The binder covers a largely helical surface of its target, an AlpA family transcriptional regulator from Betaproteobacteria. Two target helices supply a patch of leucine, valine and alanine, bordered by charged side chains and by loops, including the C-terminal tail.

Target sequence: MNIKKASANPRQPVRVSPHGNFNFDELPDTGFMRQPKVLEVVPFSSATLWRHCKNGQFPKPVKLSERVTAWNVGLIRQWLLAQADKGEAV

Starting binder sequence: SPAAEAALRRLERMHRQTRRSLRRLLRAGERGARGEPDFGPTVRLLQWFIRVLERRIARRRAARAAAQ

A model of the two together, with the target as the first chain:
Amino acid sequence: MNIKKASANPRQPVRVSPHGNFNFDELPDTGFMRQPKVLEVVPFSSATLWRHCKNGQFPKPVKLSERVTAWNVGLIRQWLLAQADKGEAV
Amino acid sequence: SPAAEAALRRLERMHRQTRRSLRRLLRAGERGARGEPDFGPTVRLLQWFIRVLERRIARRRAARAAAQ
Repeated sequence: MNIKKASANPRQPVRVSPHGNFNFDELPDTGFMRQPKVLEVVPFSSATLWRHCKNGQFPKPVKLSERVTAWNVGLIRQWLLAQADKGEAV
Repeated sequence: SPAAEAALRRLERMHRQTRRSLRRLLRAGERGARGEPDFGPTVRLLQWFIRVLERRIARRRAARAAAQ
């Protein structure tokens, strides 16, 4: 019997909805986006994106491998909510 | 108030920009490009954000109407 980090068959991750019907408002968002897709979501040039990652104004990416850098979609979602709420403070 | 009007205009601008991005991605998928696996999470994120913006816009328009 081979024991792997995950099950030997297609994974059944815990992050799938426990009821079988997906509610996108309740589903944990664990996906990743590489830079071209991030730039479709935010009004940034590539230079602005990286500057904001450096200065803490935008979520930093993670390295999924030595050659693959991507952003957590859940963190992008939280950032977008913050942008939509900026006028609420006044 | 001027601040409330500016916030509403900002939300409306973000809504238009987000809808344009979604439309662009959906058109790329319709052309039979190899976009469907790469676009899924992005499309869902944009659809979700459009709903967020529409709710906030509706809230601010209702508040504006009540203040008239």

The 68-residue minibinder lays two helices across this surface. Its helix 2 covers target Val41, Leu80, Leu81 and Ala84, while helix 1 stretches from target Lys86 to Glu40. Each candidate carries one or two mutations to the working design, the best binder so far. Every structure and binding outcome described here is a computational prediction, with no measurement behind it.

## Candidate 1: position 10

Arg10 to Leu replaces a helix 1 arginine that hydrogen bonds to the backbone of target Gln83 and rests against the similarly charged Lys86. By the model, this candidate is less likely to bind. Leucine only grazes target Gly87, and although new packing appears elsewhere, losing the hydrogen bond probably outweighs any relief from charge repulsion.

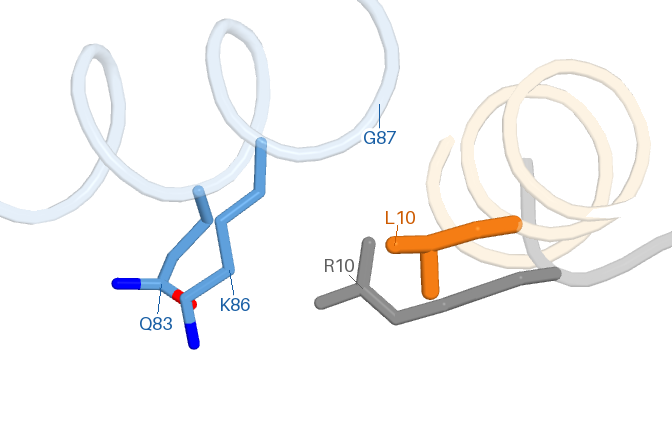
Arg10 to Leu, with the old side chain in gray, the new in orange, and target Gln83, Lys86 and Gly87 in blue. Each close-up shows one of several predicted models, with close polar atoms joined by dashes; the text follows the consensus of the predictions, so the two can differ.

## Candidate 2: position 7

Ala7 to Val enlarges a helix 1 residue that just reaches target Gly87. The model finds binding more likely, and this becomes the working design. Valine packs against target Gly87 and Val90, and binder Arg60 gains hydrogen bonds to the backbone of target Glu88 and Val90. The added nonpolar bulk may help settle the tail against the binder.

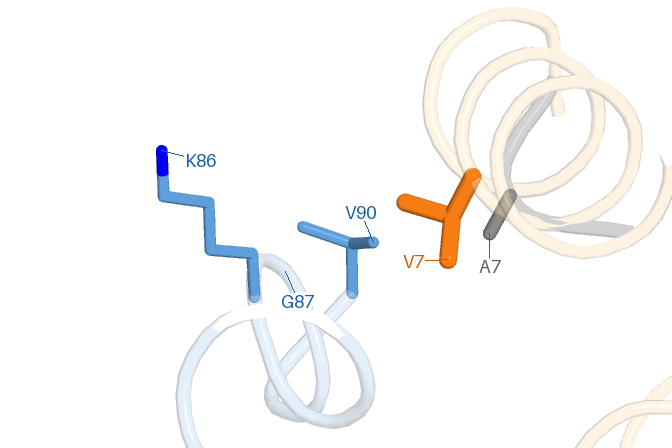
Ala7 to Val beside target Lys86, Gly87 and Val90.

## Candidate 3: positions 24 and 49

Arg24 to Glu reverses a charge paired with target Glu40, while Phe49 to Val shrinks a side chain covering target Leu80 and Ala84. Predicted binding becomes far less likely. The model cannot place the binder reliably; repulsion from Glu40 and a gap over the nonpolar patch could both contribute.

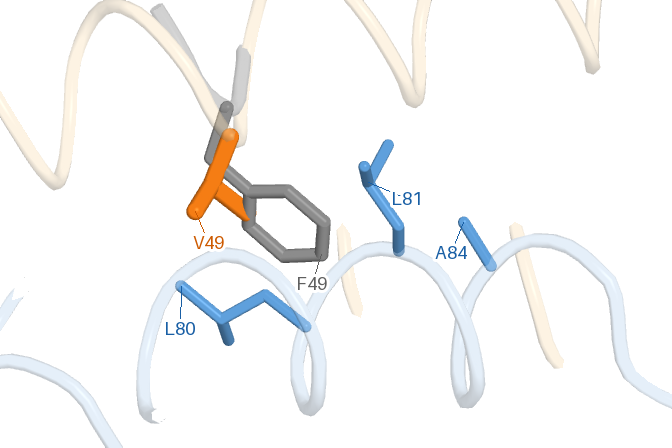
Phe49 to Val, overlaid on the earlier pose, with target Leu80, Leu81 and Ala84.

## Candidate 4: position 44

Arg44 to Phe puts a ring at a helix 2 position with no consistent target contact. The candidate is modelled as less likely to bind. The ring does pack against target Phe22, Phe24 and Leu27, so the contacts do not explain the decline.

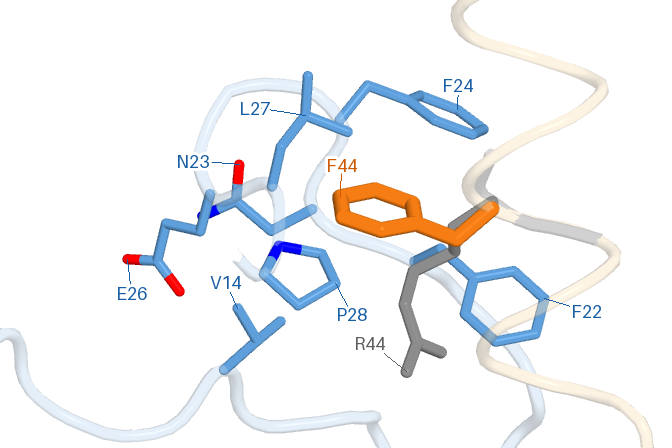
Arg44 to Phe near target Phe22, Phe24 and Leu27, with the old binder overlaid on the new pose.

## Candidate 5: positions 45 and 60

Leu45 to Tyr alters a residue nestled among target Val41, Ile76, Arg77 and Leu80. Arg60 to Asp replaces one that bonds to the target's tail backbone and forms a salt bridge with Glu88. The pair is much less likely to bind, by the model, and no dependable arrangement emerges. Tyrosine may be too large for its site, and aspartate may repel Glu88.

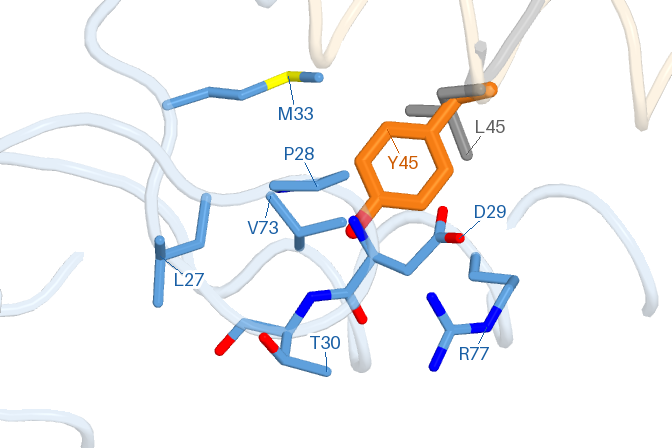
Leu45 to Tyr, overlaid on the earlier pose, near target Met33, Val73 and Arg77.

## Candidate 6: positions 44 and 60

Arg44 to Gln changes a residue without a steady partner, and Arg60 to Tyr changes one bonded to target Gly87, Glu88 and Val90. The model rates binding less likely. Glutamine meets target Phe24, tyrosine merely packs against Glu88, and binder Ala3 loses its contact with Val90. A looser hold on the tail is a plausible cause.

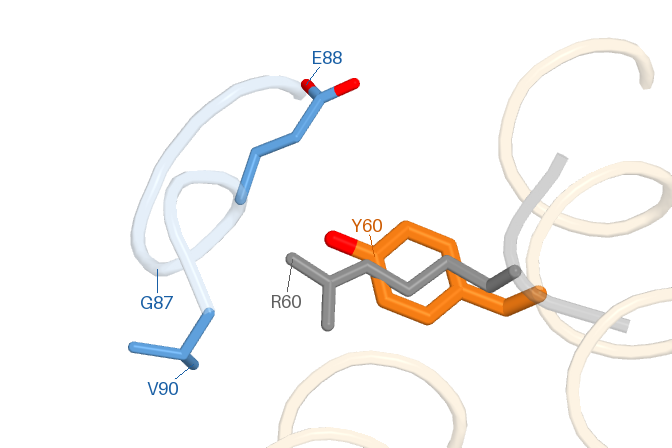
Arg60 to Tyr with target Gly87, Glu88 and Val90.

## Candidate 7: positions 10 and 49

Arg10 to Tyr replaces a hydrogen bond donor to the backbone of target Gln83 and Lys86, and Phe49 to Leu removes the ring over target Leu80 and Ala84. Binding is computed to be far less likely. With the binder's placement uncertain, there are no new contacts to interpret, and either mutation could be responsible.

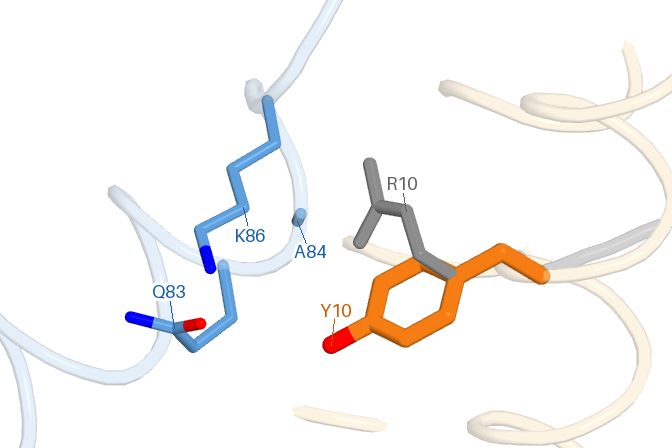
Arg10 to Tyr, overlaid on the earlier pose, with target Gln83, Ala84 and Lys86.

## Candidate 8: positions 21 and 49

Ser21 to Tyr enlarges a residue bonded to the backbone of target Glu40, alongside Phe49 to Leu over target Leu80 and Ala84. This candidate is far less likely to bind, by the model, and finds no clear position. All three candidates lacking Phe49 share that result, suggesting that the ring matters, though it never changes alone.

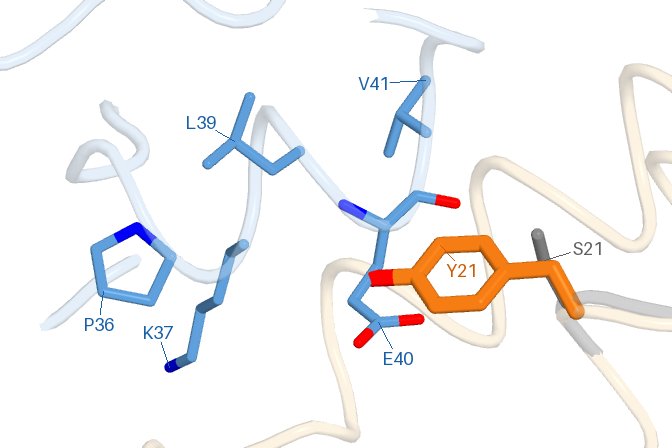
Ser21 to Tyr, overlaid on the earlier pose, near target Lys37, Glu40 and Val41.

## Candidate 9: position 56

Arg56 to Ala trims the helix 2 residue that forms a salt bridge with target Asp85. The modelled likelihood of binding falls sharply. Alanine makes no lasting contact, binder Phe49 leaves target Ala84, and binder Arg60 loses its bond to target Gly87. The salt bridge appears to steady the interface on both sides of it.

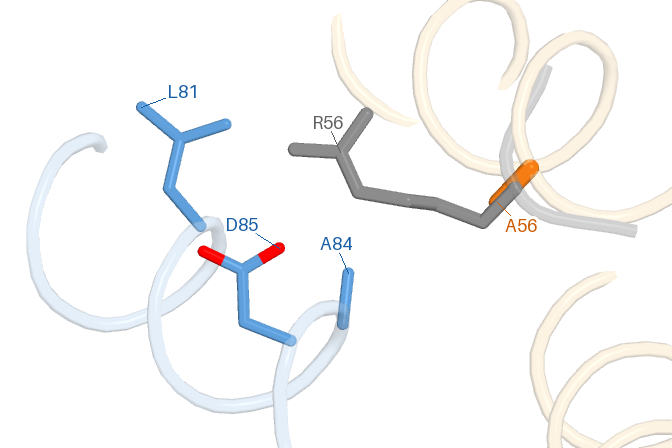
Arg56 to Ala with target Leu81, Ala84 and Asp85.

## Candidate 10: position 14

Met14 to Pro changes a residue midway along helix 1 that lies against target Gln83. The model considers binding much less likely and offers no reliable complex. Proline lacks the backbone hydrogen needed for helical bonding, so it probably distorts the helix as well as removing methionine's packing.

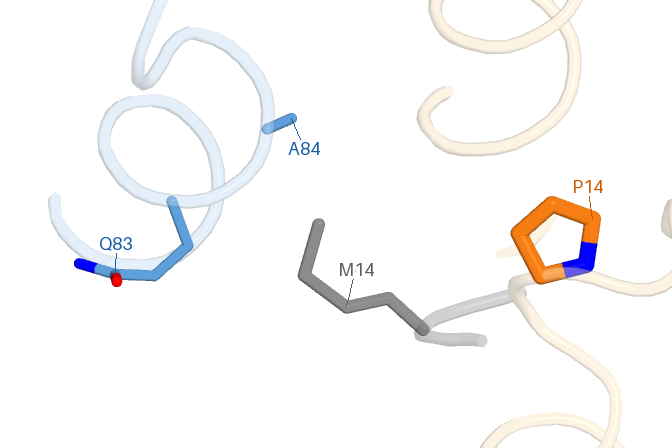
Met14 to Pro, overlaid on the earlier pose, with target Gln83 and Ala84.

## Candidate 11: position 11

Leu11 to Met exchanges one nonpolar side chain for another where helix 1 packs against target Ala84. The result is predicted to be less likely to bind. Methionine only brushes Ala84, suggesting that branched leucine fills this spot better than a flexible, unbranched chain.

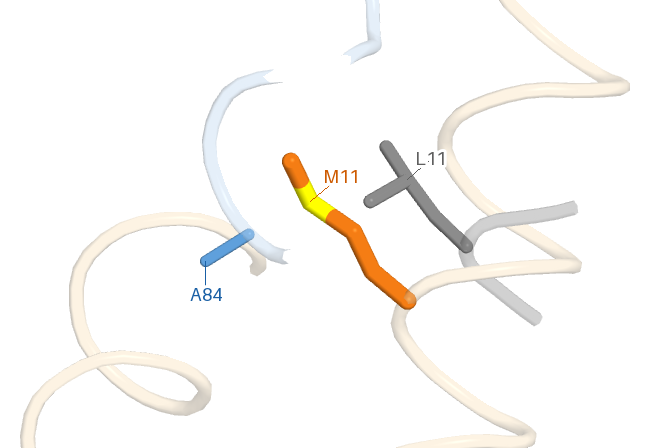
Leu11 to Met beside target Ala84.

## Candidate 12: positions 10 and 14

Arg10 to Lys keeps the charge of a residue bonded to the backbone of target Gln83 and Lys86, while Met14 to Leu keeps the nonpolar character of one resting on Gln83. By the model, binding is far less likely. The binder shifts, both new residues only skim the target, and binder Ala3 and Arg60 lose contacts with target Val90. Reach and shape seem to matter here beyond chemical class.

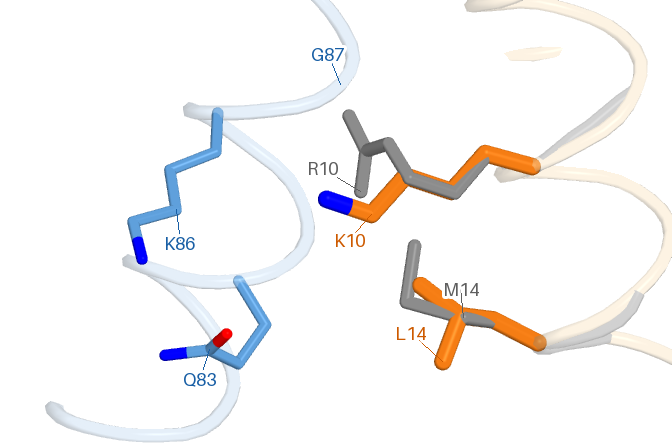
Arg10 to Lys and Met14 to Leu near target Gln83, Lys86 and Gly87, with the old binder overlaid on the new pose.

## Candidate 13: position 7

Val7 to Glu introduces a charge where valine touches target Gly87 and Val90. Binding comes out less likely in the model. Glutamate keeps the Gly87 contact, but Val90 loses its packing with binder positions 3 and 7 and its bond to binder Arg60. As with alanine, the likely shortcoming is too little nonpolar surface for the tail.

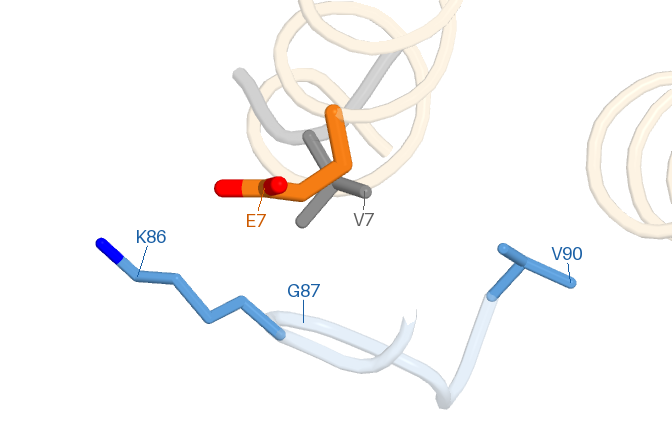
Val7 to Glu with target Lys86, Gly87 and Val90.

## Candidate 14: positions 17 and 40

Gln17 to Arg lengthens a helix 1 residue that lightly touches target Pro43, and Gly40 to Asp changes a binder loop residue with no regular contact. This candidate is more likely to bind, by the model, so both mutations join Val7 in the working design. Arginine hydrogen bonds to the backbone of target Val42 and packs against Pro43, while aspartate grazes target Lys37. The new bond and the complementary charge may each help, but their effects cannot be separated.

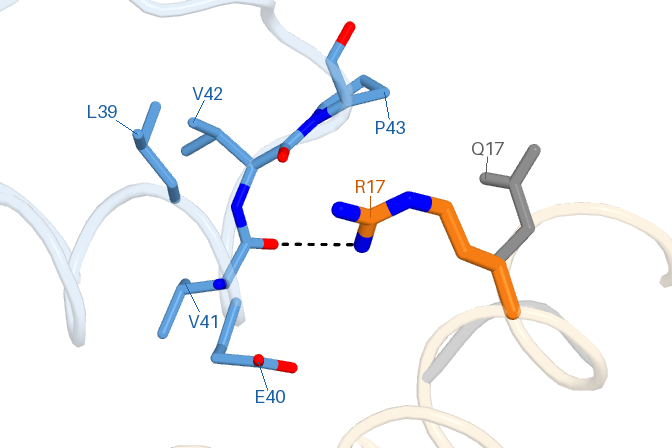
Gln17 to Arg beside target Leu39 through Pro43.

## Candidate 15: positions 15 and 44

His15 to Tyr changes a residue with no stable target contact, and Arg44 to Gly removes a side chain that now rests on target Phe24. The model finds binding about as likely as before, and the working design stays. Neither new residue engages the target, which suggests that the Phe24 contact adds little.

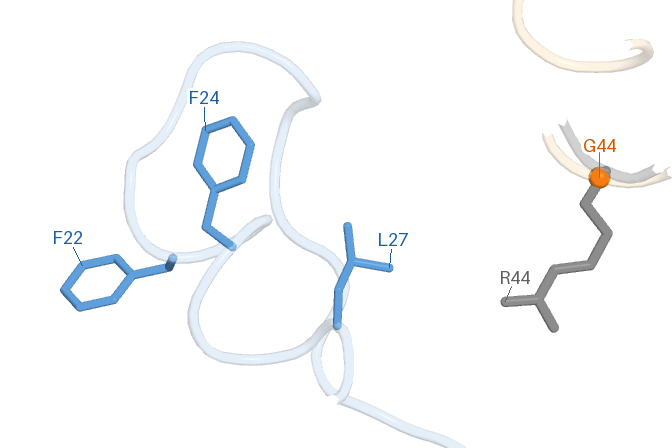
Arg44 to Gly with target Phe22, Phe24 and Leu27.

## Candidate 16: positions 17 and 60

Arg17 to Asp and Arg60 to Asp replace arginines that bond to the target backbone, the first at Val42 and the second at Gly87, Glu88 and Val90. The candidate is computed to be less likely to bind. The binder moves, and neither aspartate holds a contact, probably because these short, negative side chains cannot donate hydrogen bonds to backbone carbonyls.

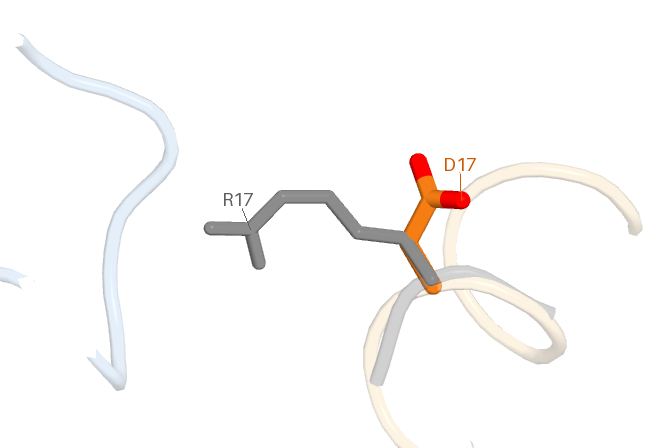
Arg17 to Asp, with the old binder overlaid on the new pose and no target residue near enough to draw.

## Candidate 17: positions 21 and 48

Ser21 to His alters the partner of the target Glu40 backbone, while Trp48 to Phe shrinks a ring spanning target Arg77, Leu80 and Leu81. Binding is much less likely, according to the model. Histidine keeps the backbone bond and adds contacts with Glu40, but phenylalanine reaches only Arg77. Despite new packing elsewhere, binder Met14 loses its packing and Arg17 its hydrogen bond. Uncovering the leucines and displacing helix 1 are both possible causes.

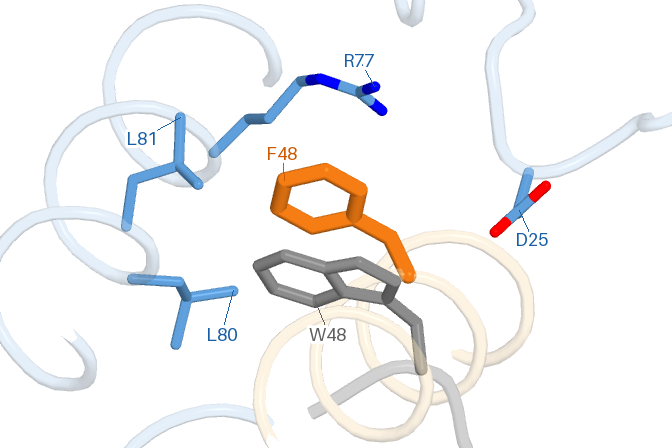
Trp48 to Phe with target Asp25, Arg77, Leu80 and Leu81.

## Candidate 18: positions 21 and 42

Ser21 to Lys lengthens the residue bonded to the target Glu40 backbone, and Thr42 to Ile changes one lying against target Met33 and Lys37. The model makes this pair far less likely to bind. Isoleucine adds packing with target Glu40 and Val41. Lysine bonds to the backbone of target Val42 while binder Arg17 loses that bond, so the two may compete.

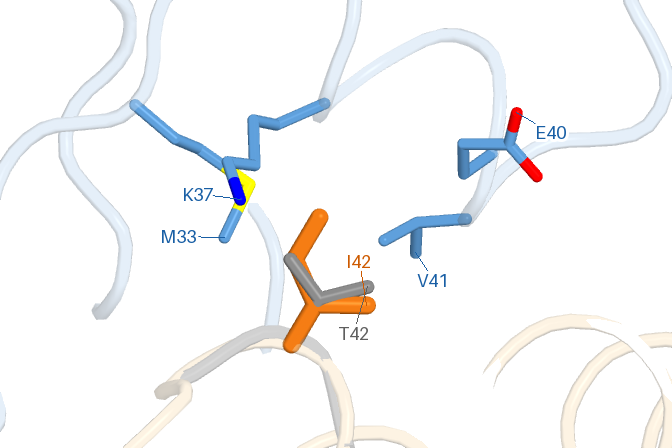
Thr42 to Ile near target Met33, Lys37, Glu40 and Val41, with the old binder overlaid on the new pose.

## What the predictions favor

The best design is candidate 14, carrying Ala7 to Val, Gln17 to Arg and Gly40 to Asp. By the model, it is far more likely to bind than the starting design, and its interface is predicted with confidence.

Final binder sequence: SPAAEAVLRRLERMHRRTRRSLRRLLRAGERGARGEPDFDPTVRLLQWFIRVLERRIARRRAARAAAQ

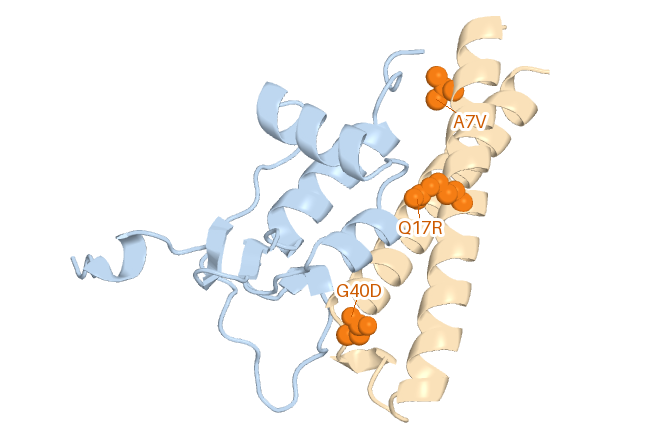
The final complex, with the target in pale blue, the binder in pale orange and side chains that differ from the start as orange spheres.

The predictions favor a nonpolar center on binder helix 2, with Leu45 against target Val41 and Leu80, and the large rings of Trp48 and Phe49 over target Leu80, Leu81 and Ala84. These three change only in paired mutations, so their individual importance is inferred. On helix 1, single mutations support valine at position 7 for the target's tail and leucine at position 11 for target Ala84.

Around that center, the model favors arginines that reach acidic side chains or backbone carbonyls. The clearest cases are binder Arg56, paired with target Asp85, and binder Arg10, bonded to target Gln83 and Lys86. Paired mutations also point to keeping binder Arg17, Arg24 and Arg60, along with a small serine at position 21 and methionine at 14.

The predictions argue against acidic residues facing the target's tail or Glu40, proline within helix 1, bulky residues at binder position 21, and smaller replacements for the central rings. Extra contacts alone are a poor guide: added packing near target Phe24 brings no predicted gain.